# Nanobody substitutions against a Flammeovirga DUF4168 protein

The target was a DUF4168 domain-containing protein from Flammeovirga, possibly a single domain of it.

Target sequence: MKKYFIILFAVLTTLTAFGQQKKNGKQKKSAFFATEFAQEFSLSKEVETKVYEIKLSQMDEAQVVFKAKKSNEITPEEAKAQLKVINKKYSKMILIESKVNQKEYYAFVKELQPKMKEVK

Starting nanobody, numbered sequentially along the chain: QVQLQESGGGLVQAGGSLRLSCVASGRGSSILSVVWFRQAPGKERKFVAAIHDGVTGYAESVKGRFTISRDNAKNTVHLQMNSLKPEDTAVYYCHSIIRRNRGLYWGKGTQVTVSS

Predicted structure:
């Protein structure tokens, strides 16, 4: 009985681990942002989920610009301009969904930025 | 195959107006965002104006004179340029992100010449 219990526990743990999908880098950064944001402002899980989706979309669009910059198809100034309008649009969407104060939101984003760079 | 074209440039007197268009055509070519840049002879490209789903931004040198807008029915973004000055003389380029494939596209530009 102890042998089968240990084996069964290891199998269940292994099956649970194999059943989880590994997130890509954009998914990891978006989840980190949404979780930290919801904790900071005491937001519901429903709002956290919507913020995750918004952030993931923002990162998908930003990736297009980063790739073009890396390949020298656009200059750093051109990339900055594209990223600025992308970021402005998605920040407005997050503010609408979360109803967080705009000044506090941008302060949060600035403070979170170093931690976001470390998420891989 | 997505194609992007700027149009509406020309010669205009100082104080006059022009309306530029950035049109995307081809299958799946719905415009997501447009950023306008301009390049004067011998100068680097400089940001002018941008629009993404109704959210706009402008370079300080054009605020109050230029208006960017989107016509969803025609898959077109317009840049209305009023109170034009000789220093607005440049080739104007639009850079567009297409909604379906998130690709970045641009055309060959359109010349704007403002005479004094």

All structures and binding effects described here came from computation, and none was measured.

1. The H52->Q + V55->W mutant was predicted to bind worse than the starting nanobody, which remained the parent sequence. In the binder's CDR2, H52 had hydrogen-bonded to target E61 and rested against V85, I86 and K89, while binder V55 lay against target K88 and K89. The mutant could not be placed reliably on the target, so its contacts were unknown. Either the loss of the histidine ring or the bulk of tryptophan could have been responsible.

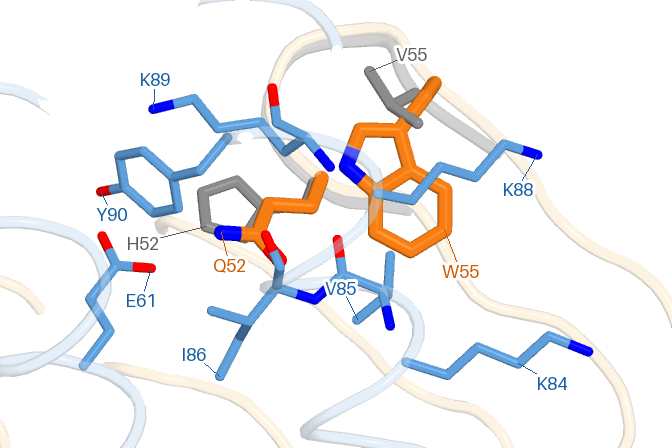
H52->Q + V55->W overlaid on the parent pose, with old side chains gray, new ones orange and target residues, including E61, V85, I86, K88 and K89, blue. In every panel, a dashed line is a polar contact in that particular model; the text goes by what most predictions agree on, which may be fewer bonds.

2. G103->V left predicted binding about the same and was not kept. Glycine at this CDR3 position only grazed target V64, and valine did no more, so the added hydrophobic surface apparently found little to cover.

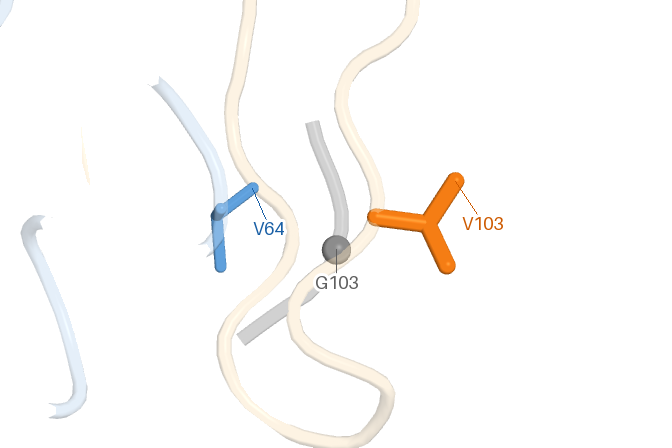
G103->V beside target V64.

3. With V35->E + V55->F, the nanobody was predicted to bind worse. Binder V35, in CDR1, had sat against target Q82, and binder V55 against target K88 and K89. No dependable pose emerged for the mutant. A carboxylate may have been costly in a packed position, or phenylalanine too large for the space beside the lysines, but the two effects could not be separated.

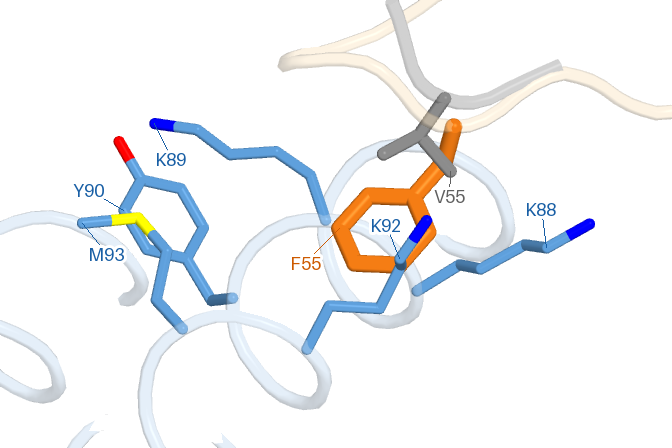
V55->F overlaid on the parent pose, near target K88, K89, Y90, K92 and M93.

4. H52->K + G103->R was also predicted to bind worse than the parent sequence. It replaced the histidine that linked target E61 with V85, I86 and K89, and put a long cationic side chain where glycine had skimmed target V64. Lysine can pair with glutamate in principle, but it lacks histidine's flat ring. The mutant's placement was too uncertain to show whether this mattered, or which substitution was at fault.

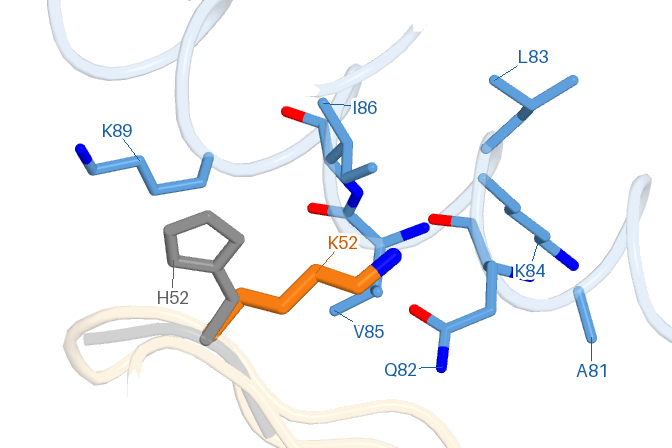
H52->K overlaid on the parent pose, among target residues including Q82, V85, I86 and K89.

5. Combining V35->E + D53->N gave a mutant predicted to bind worse. Binder D53, in CDR2, had leaned on target K89 and formed a salt bridge with it, which neutral asparagine cannot do. Binder position 35 again gained a charge where valine had met target Q82. No trustworthy pose was obtained, and although both mutants carrying V35->E fared poorly, that substitution was never tested alone.

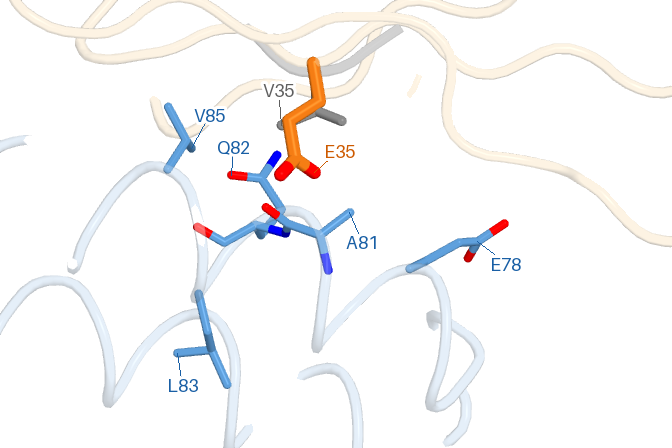
V35->E overlaid on the parent pose, near target E78, A81, Q82, L83 and V85.

6. The S30->R + G57->E mutant was predicted to bind far better and became the parent sequence. Binder position 30, in CDR1, had no lasting contact with the target as either serine or arginine. In CDR2, G57 had only brushed target K88, whereas E57 lay along target K84 and K88 and formed salt bridges with them. Binder I97 also gained packing against target E61, and binder W106 against target E78. The contacts suggested position 57 as the main contributor, with an acidic side chain reaching a basic stretch of helix, but neither substitution was tested separately.

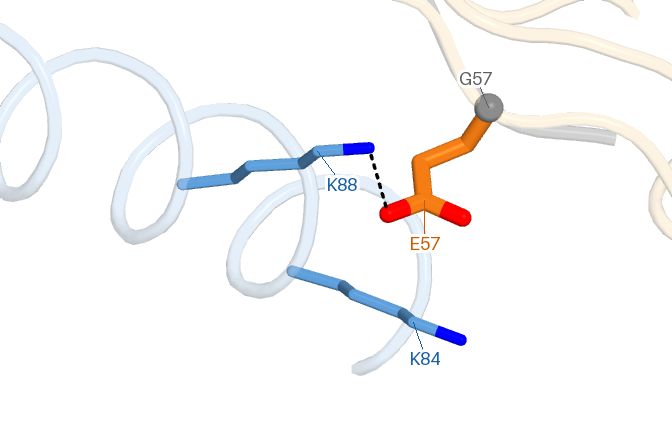
G57->E with target K84 and K88.

7. S96->T was predicted to bind far worse than the new parent sequence. Serine and threonine at this CDR3 position each made only marginal contact with target Q82. However, neighbouring binder I97 switched from target E61 to Q82, and binder W106 lost its packing against target I74. The added methyl group may have shifted the loop, since the direct contacts of position 96 did not explain so large a loss.

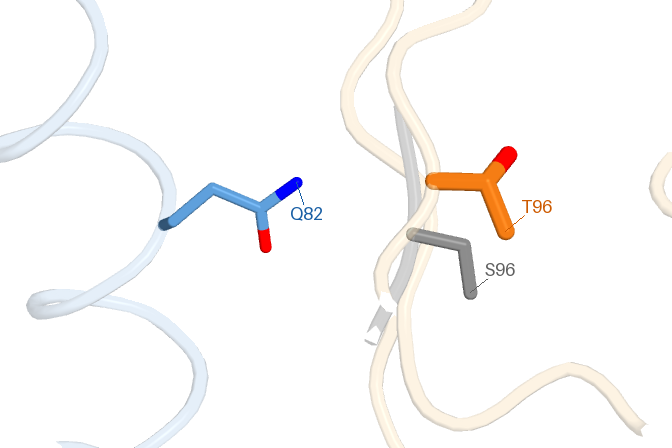
S96->T next to target Q82.

8. The R102->L mutant was predicted to bind better, and the substitution was carried forward. Arginine in CDR3 had formed a salt bridge with target D60, while leucine instead settled against target D60 and V64. Elsewhere, binder D53 lost its packing against target K89 but kept the salt bridge. Exposed ion pairs often contribute little because water competes for the charges, so covering the nonpolar V64 was plausibly the better trade.

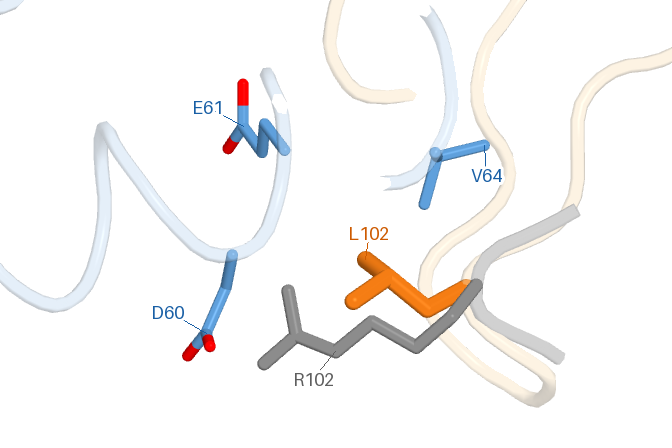
R102->L with target D60, E61 and V64.

9. After V55->L, the nanobody was predicted to bind worse. Leucine met the same target lysines as valine had, K88, K89 and K92, but binder D53 lost its salt bridge to target K89 and merely rested against it. New packing of binder H52 on target V85 and binder I97 on target I86 did not compensate. The longer side chain may have disturbed the nearby ion pair.

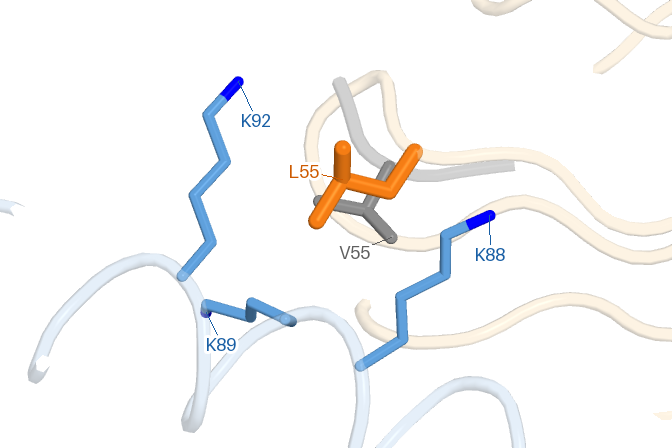
V55->L beside target K88, K89 and K92.

10. I97->V made little difference to predicted binding, and isoleucine stayed. In CDR3, I97 had pressed against target E61, while the shorter valine made only glancing contact with target E61, V65, Q82 and I86. That packing therefore seemed to contribute little.

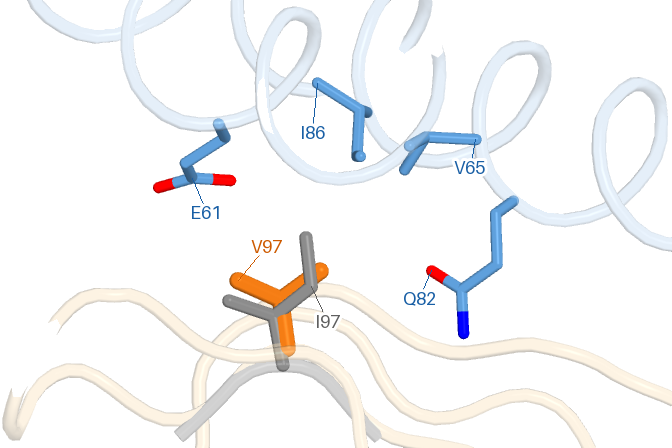
I97->V among target E61, V65, Q82 and I86.

11. The G103->D mutant was predicted to bind about as well as the parent sequence and was not adopted. Like glycine, aspartate scarcely reached target V64. Adjacent binder L104 moved from target I74 to V64 and V65, exchanging one hydrophobic contact area for another of apparently similar value.

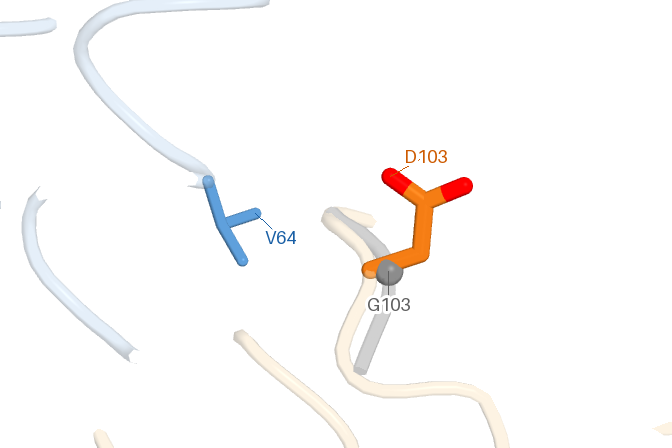
G103->D near target V64.

12. For V35->I + H95->L, the prediction was worse binding. Isoleucine kept valine's contacts with target A81 and Q82. In CDR3, H95 had made a backbone hydrogen bond with target Q82, whereas leucine lacked it and lay against target I74. Binder H52, D53 and I97 gained packing on target V85, K89 and Q82, respectively. Losing the hydrogen bond was a plausible cause, although crowding at position 35 could not be excluded.

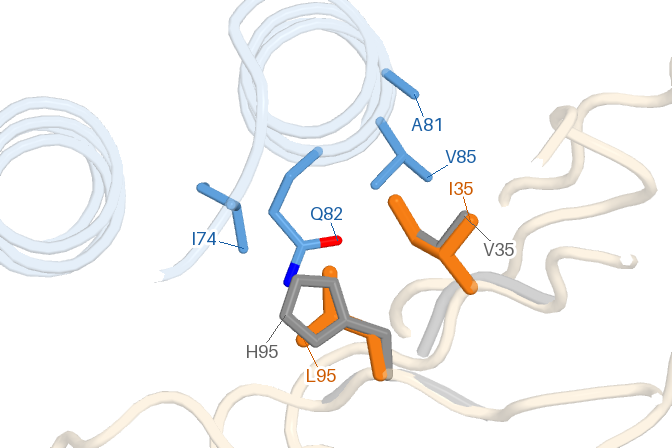
V35->I + H95->L with target I74, A81, Q82 and V85.

13. I31->M was predicted to bind better and joined the parent sequence. Neither residue at this CDR1 position held a stable contact with the target. Elsewhere, binder S33 gained packing against target I86, and binder I97 took over from binder L102 against target V64. The flexible, unbranched methionine may have let the loops settle differently, but no direct contact accounted for the gain.

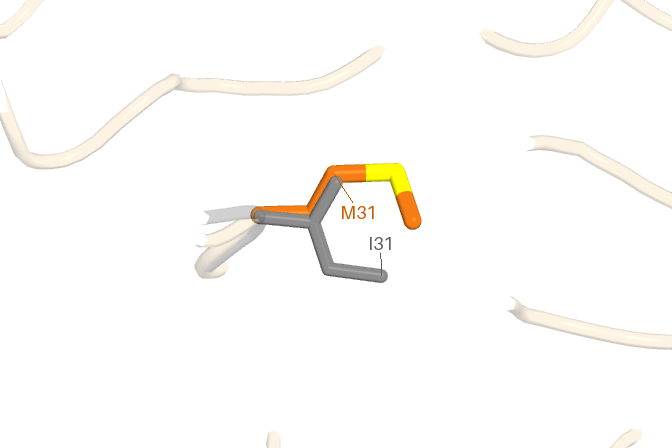
I31->M, with no target residue close enough to be drawn.

14. With S33->H, the nanobody was predicted to bind far worse. The small CDR1 serine had hydrogen-bonded to target Q82 and touched I86. Histidine lay against target V85 and I86 but gave up that bond. Binder V35 also lost its packing on target A81 and Q82, and binder H95 its backbone hydrogen bond with Q82, while binder L104 gained contact with target V64. The ring probably wedged the binder away from Q82, disrupting neighbouring contacts along with its own.

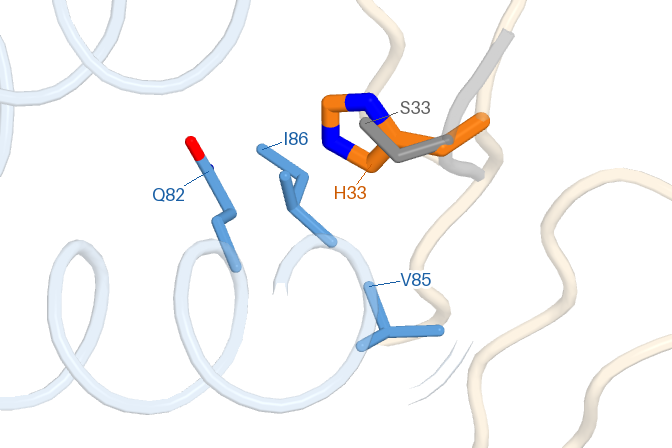
S33->H with target Q82, V85 and I86.

15. The H52->G mutant was predicted to bind worse. Removing the side chain eliminated the hydrogen bond to target E61 and the packing on I86 and K89, leaving only faint contact with target V85 and K89. Binder S33 left target Q82 and I86 to hydrogen-bond with K89, and binder D53 lost its salt bridge. A new backbone hydrogen bond between binder G54 and target K92 did not make up the difference. Histidine thus appeared both to grip the target and to hold its neighbours in place.

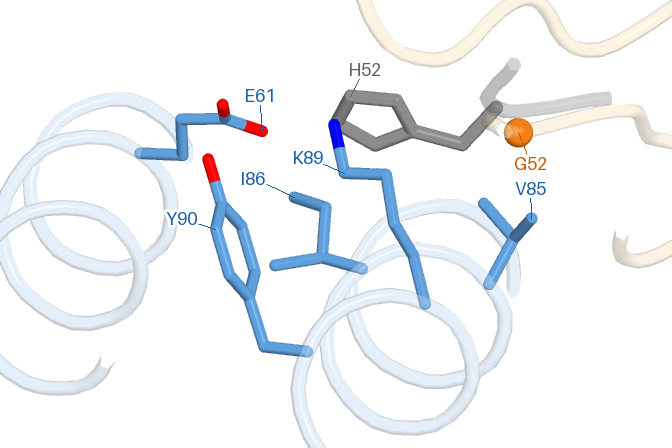
H52->G among target E61, V85, I86, K89 and Y90.

16. Predicted binding was essentially unchanged by E57->L, so glutamate was retained. Leucine gave up the salt bridges to target K84 and K88, but still lay along those lysines and also reached target V85. Lysine has a long hydrocarbon stem beneath its charge, so nonpolar packing could plausibly stand in for ion pairing. Filling this space seemed to matter more than carrying a negative charge.

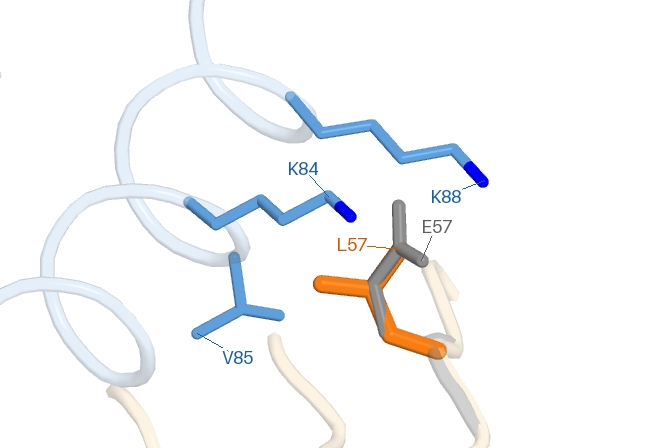
E57->L beside target K84, V85 and K88.

17. I97->M was predicted to bind much like the parent sequence and was not carried forward. Methionine preserved isoleucine's contacts with target E61 and V64. Binder H52 gained packing on target V85, and binder L104 again traded target I74 for V64 and V65. Together with the valine mutant, this suggested that position 97 accepted hydrophobic side chains of several shapes.

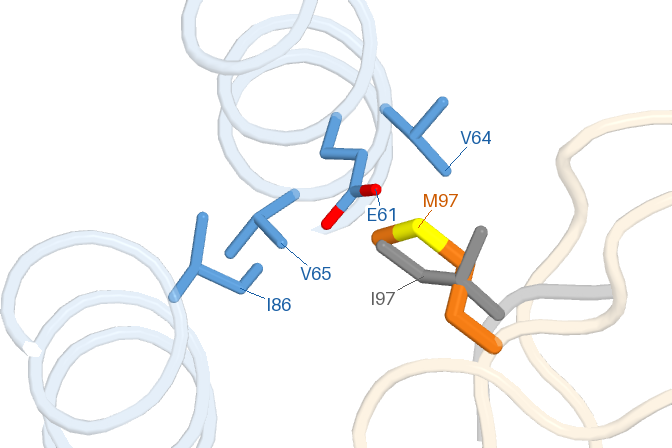
I97->M with target E61, V64, V65 and I86.

18. T56->I brought no clear change in predicted binding, and threonine stayed. Either residue at this CDR2 position made a backbone hydrogen bond with target K88. A bond made through the binder's main chain would not need the threonine hydroxyl, which probably explained the tolerance.

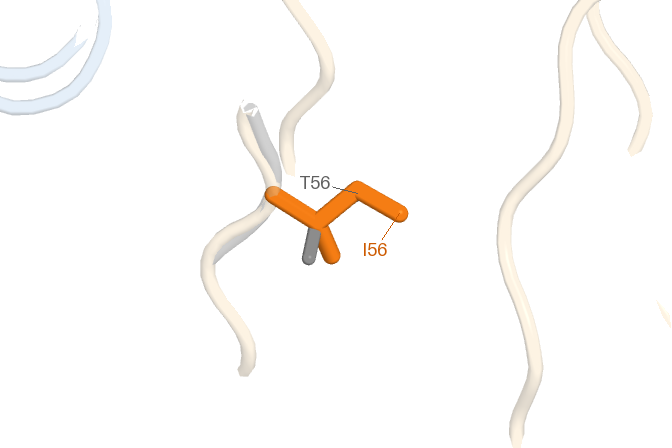
T56->I, with no target residue near enough to be shown.

The best design was mutant 13, which carried S30->R + I31->M + G57->E + R102->L. It was predicted to bind far better than the starting nanobody, and its interface was modelled with confidence.

Final sequence: QVQLQESGGGLVQAGGSLRLSCVASGRGSRMLSVVWFRQAPGKERKFVAAIHDGVTEYAESVKGRFTISRDNAKNTVHLQMNSLKPEDTAVYYCHSIIRRNLGLYWGKGTQVTVSS

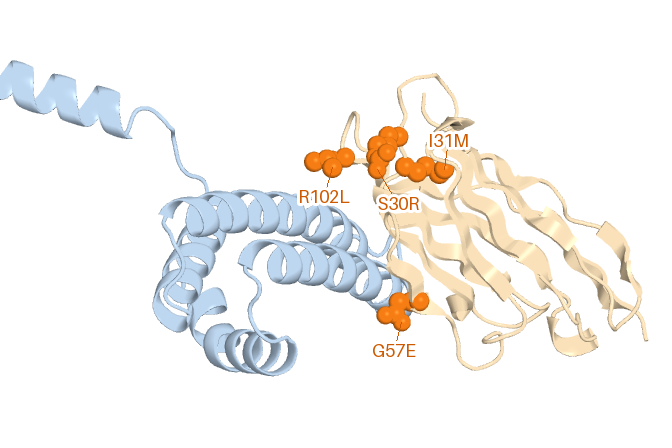
The final complex, with the target pale blue, the binder pale orange and the side chains that differ from the start as orange spheres.

The predictions favored a binder that fitted closely along the target's helical stretch from E78 to K89, especially around Q82. Binder S33 and H95 hydrogen-bonded to that glutamine, and binder V35 lay against it and target A81, suggesting a need for a small polar residue at 33, a compact nonpolar one at 35 and preserved hydrogen bonding at 95. Binder F37, F47, A50 and W106 together covered target I74, E78, A81 and V85, and binder R45 paired with target E78, although none of these was varied.

In CDR2, the predictions favored histidine at 52, spanning target E61, I86 and K89, and valine at 55 beside an intact salt bridge from binder D53 to target K89. Position 57 did well with a side chain that reached target K84 and K88, whether glutamate or leucine. In CDR3, leucine was preferred to arginine at 102, near target D60, and away from direct contact methionine was preferred to isoleucine at CDR1 position 31. Binder positions 56, 97 and 103 tolerated the single substitutions tried.

The clearest things to avoid were extra bulk at binder S33 and S96, both close to target Q82, where the largest predicted losses arose. Every mutant that replaced binder H52, enlarged V55 or altered V35 was also predicted to bind worse, though the evidence for position 35 came only from paired substitutions.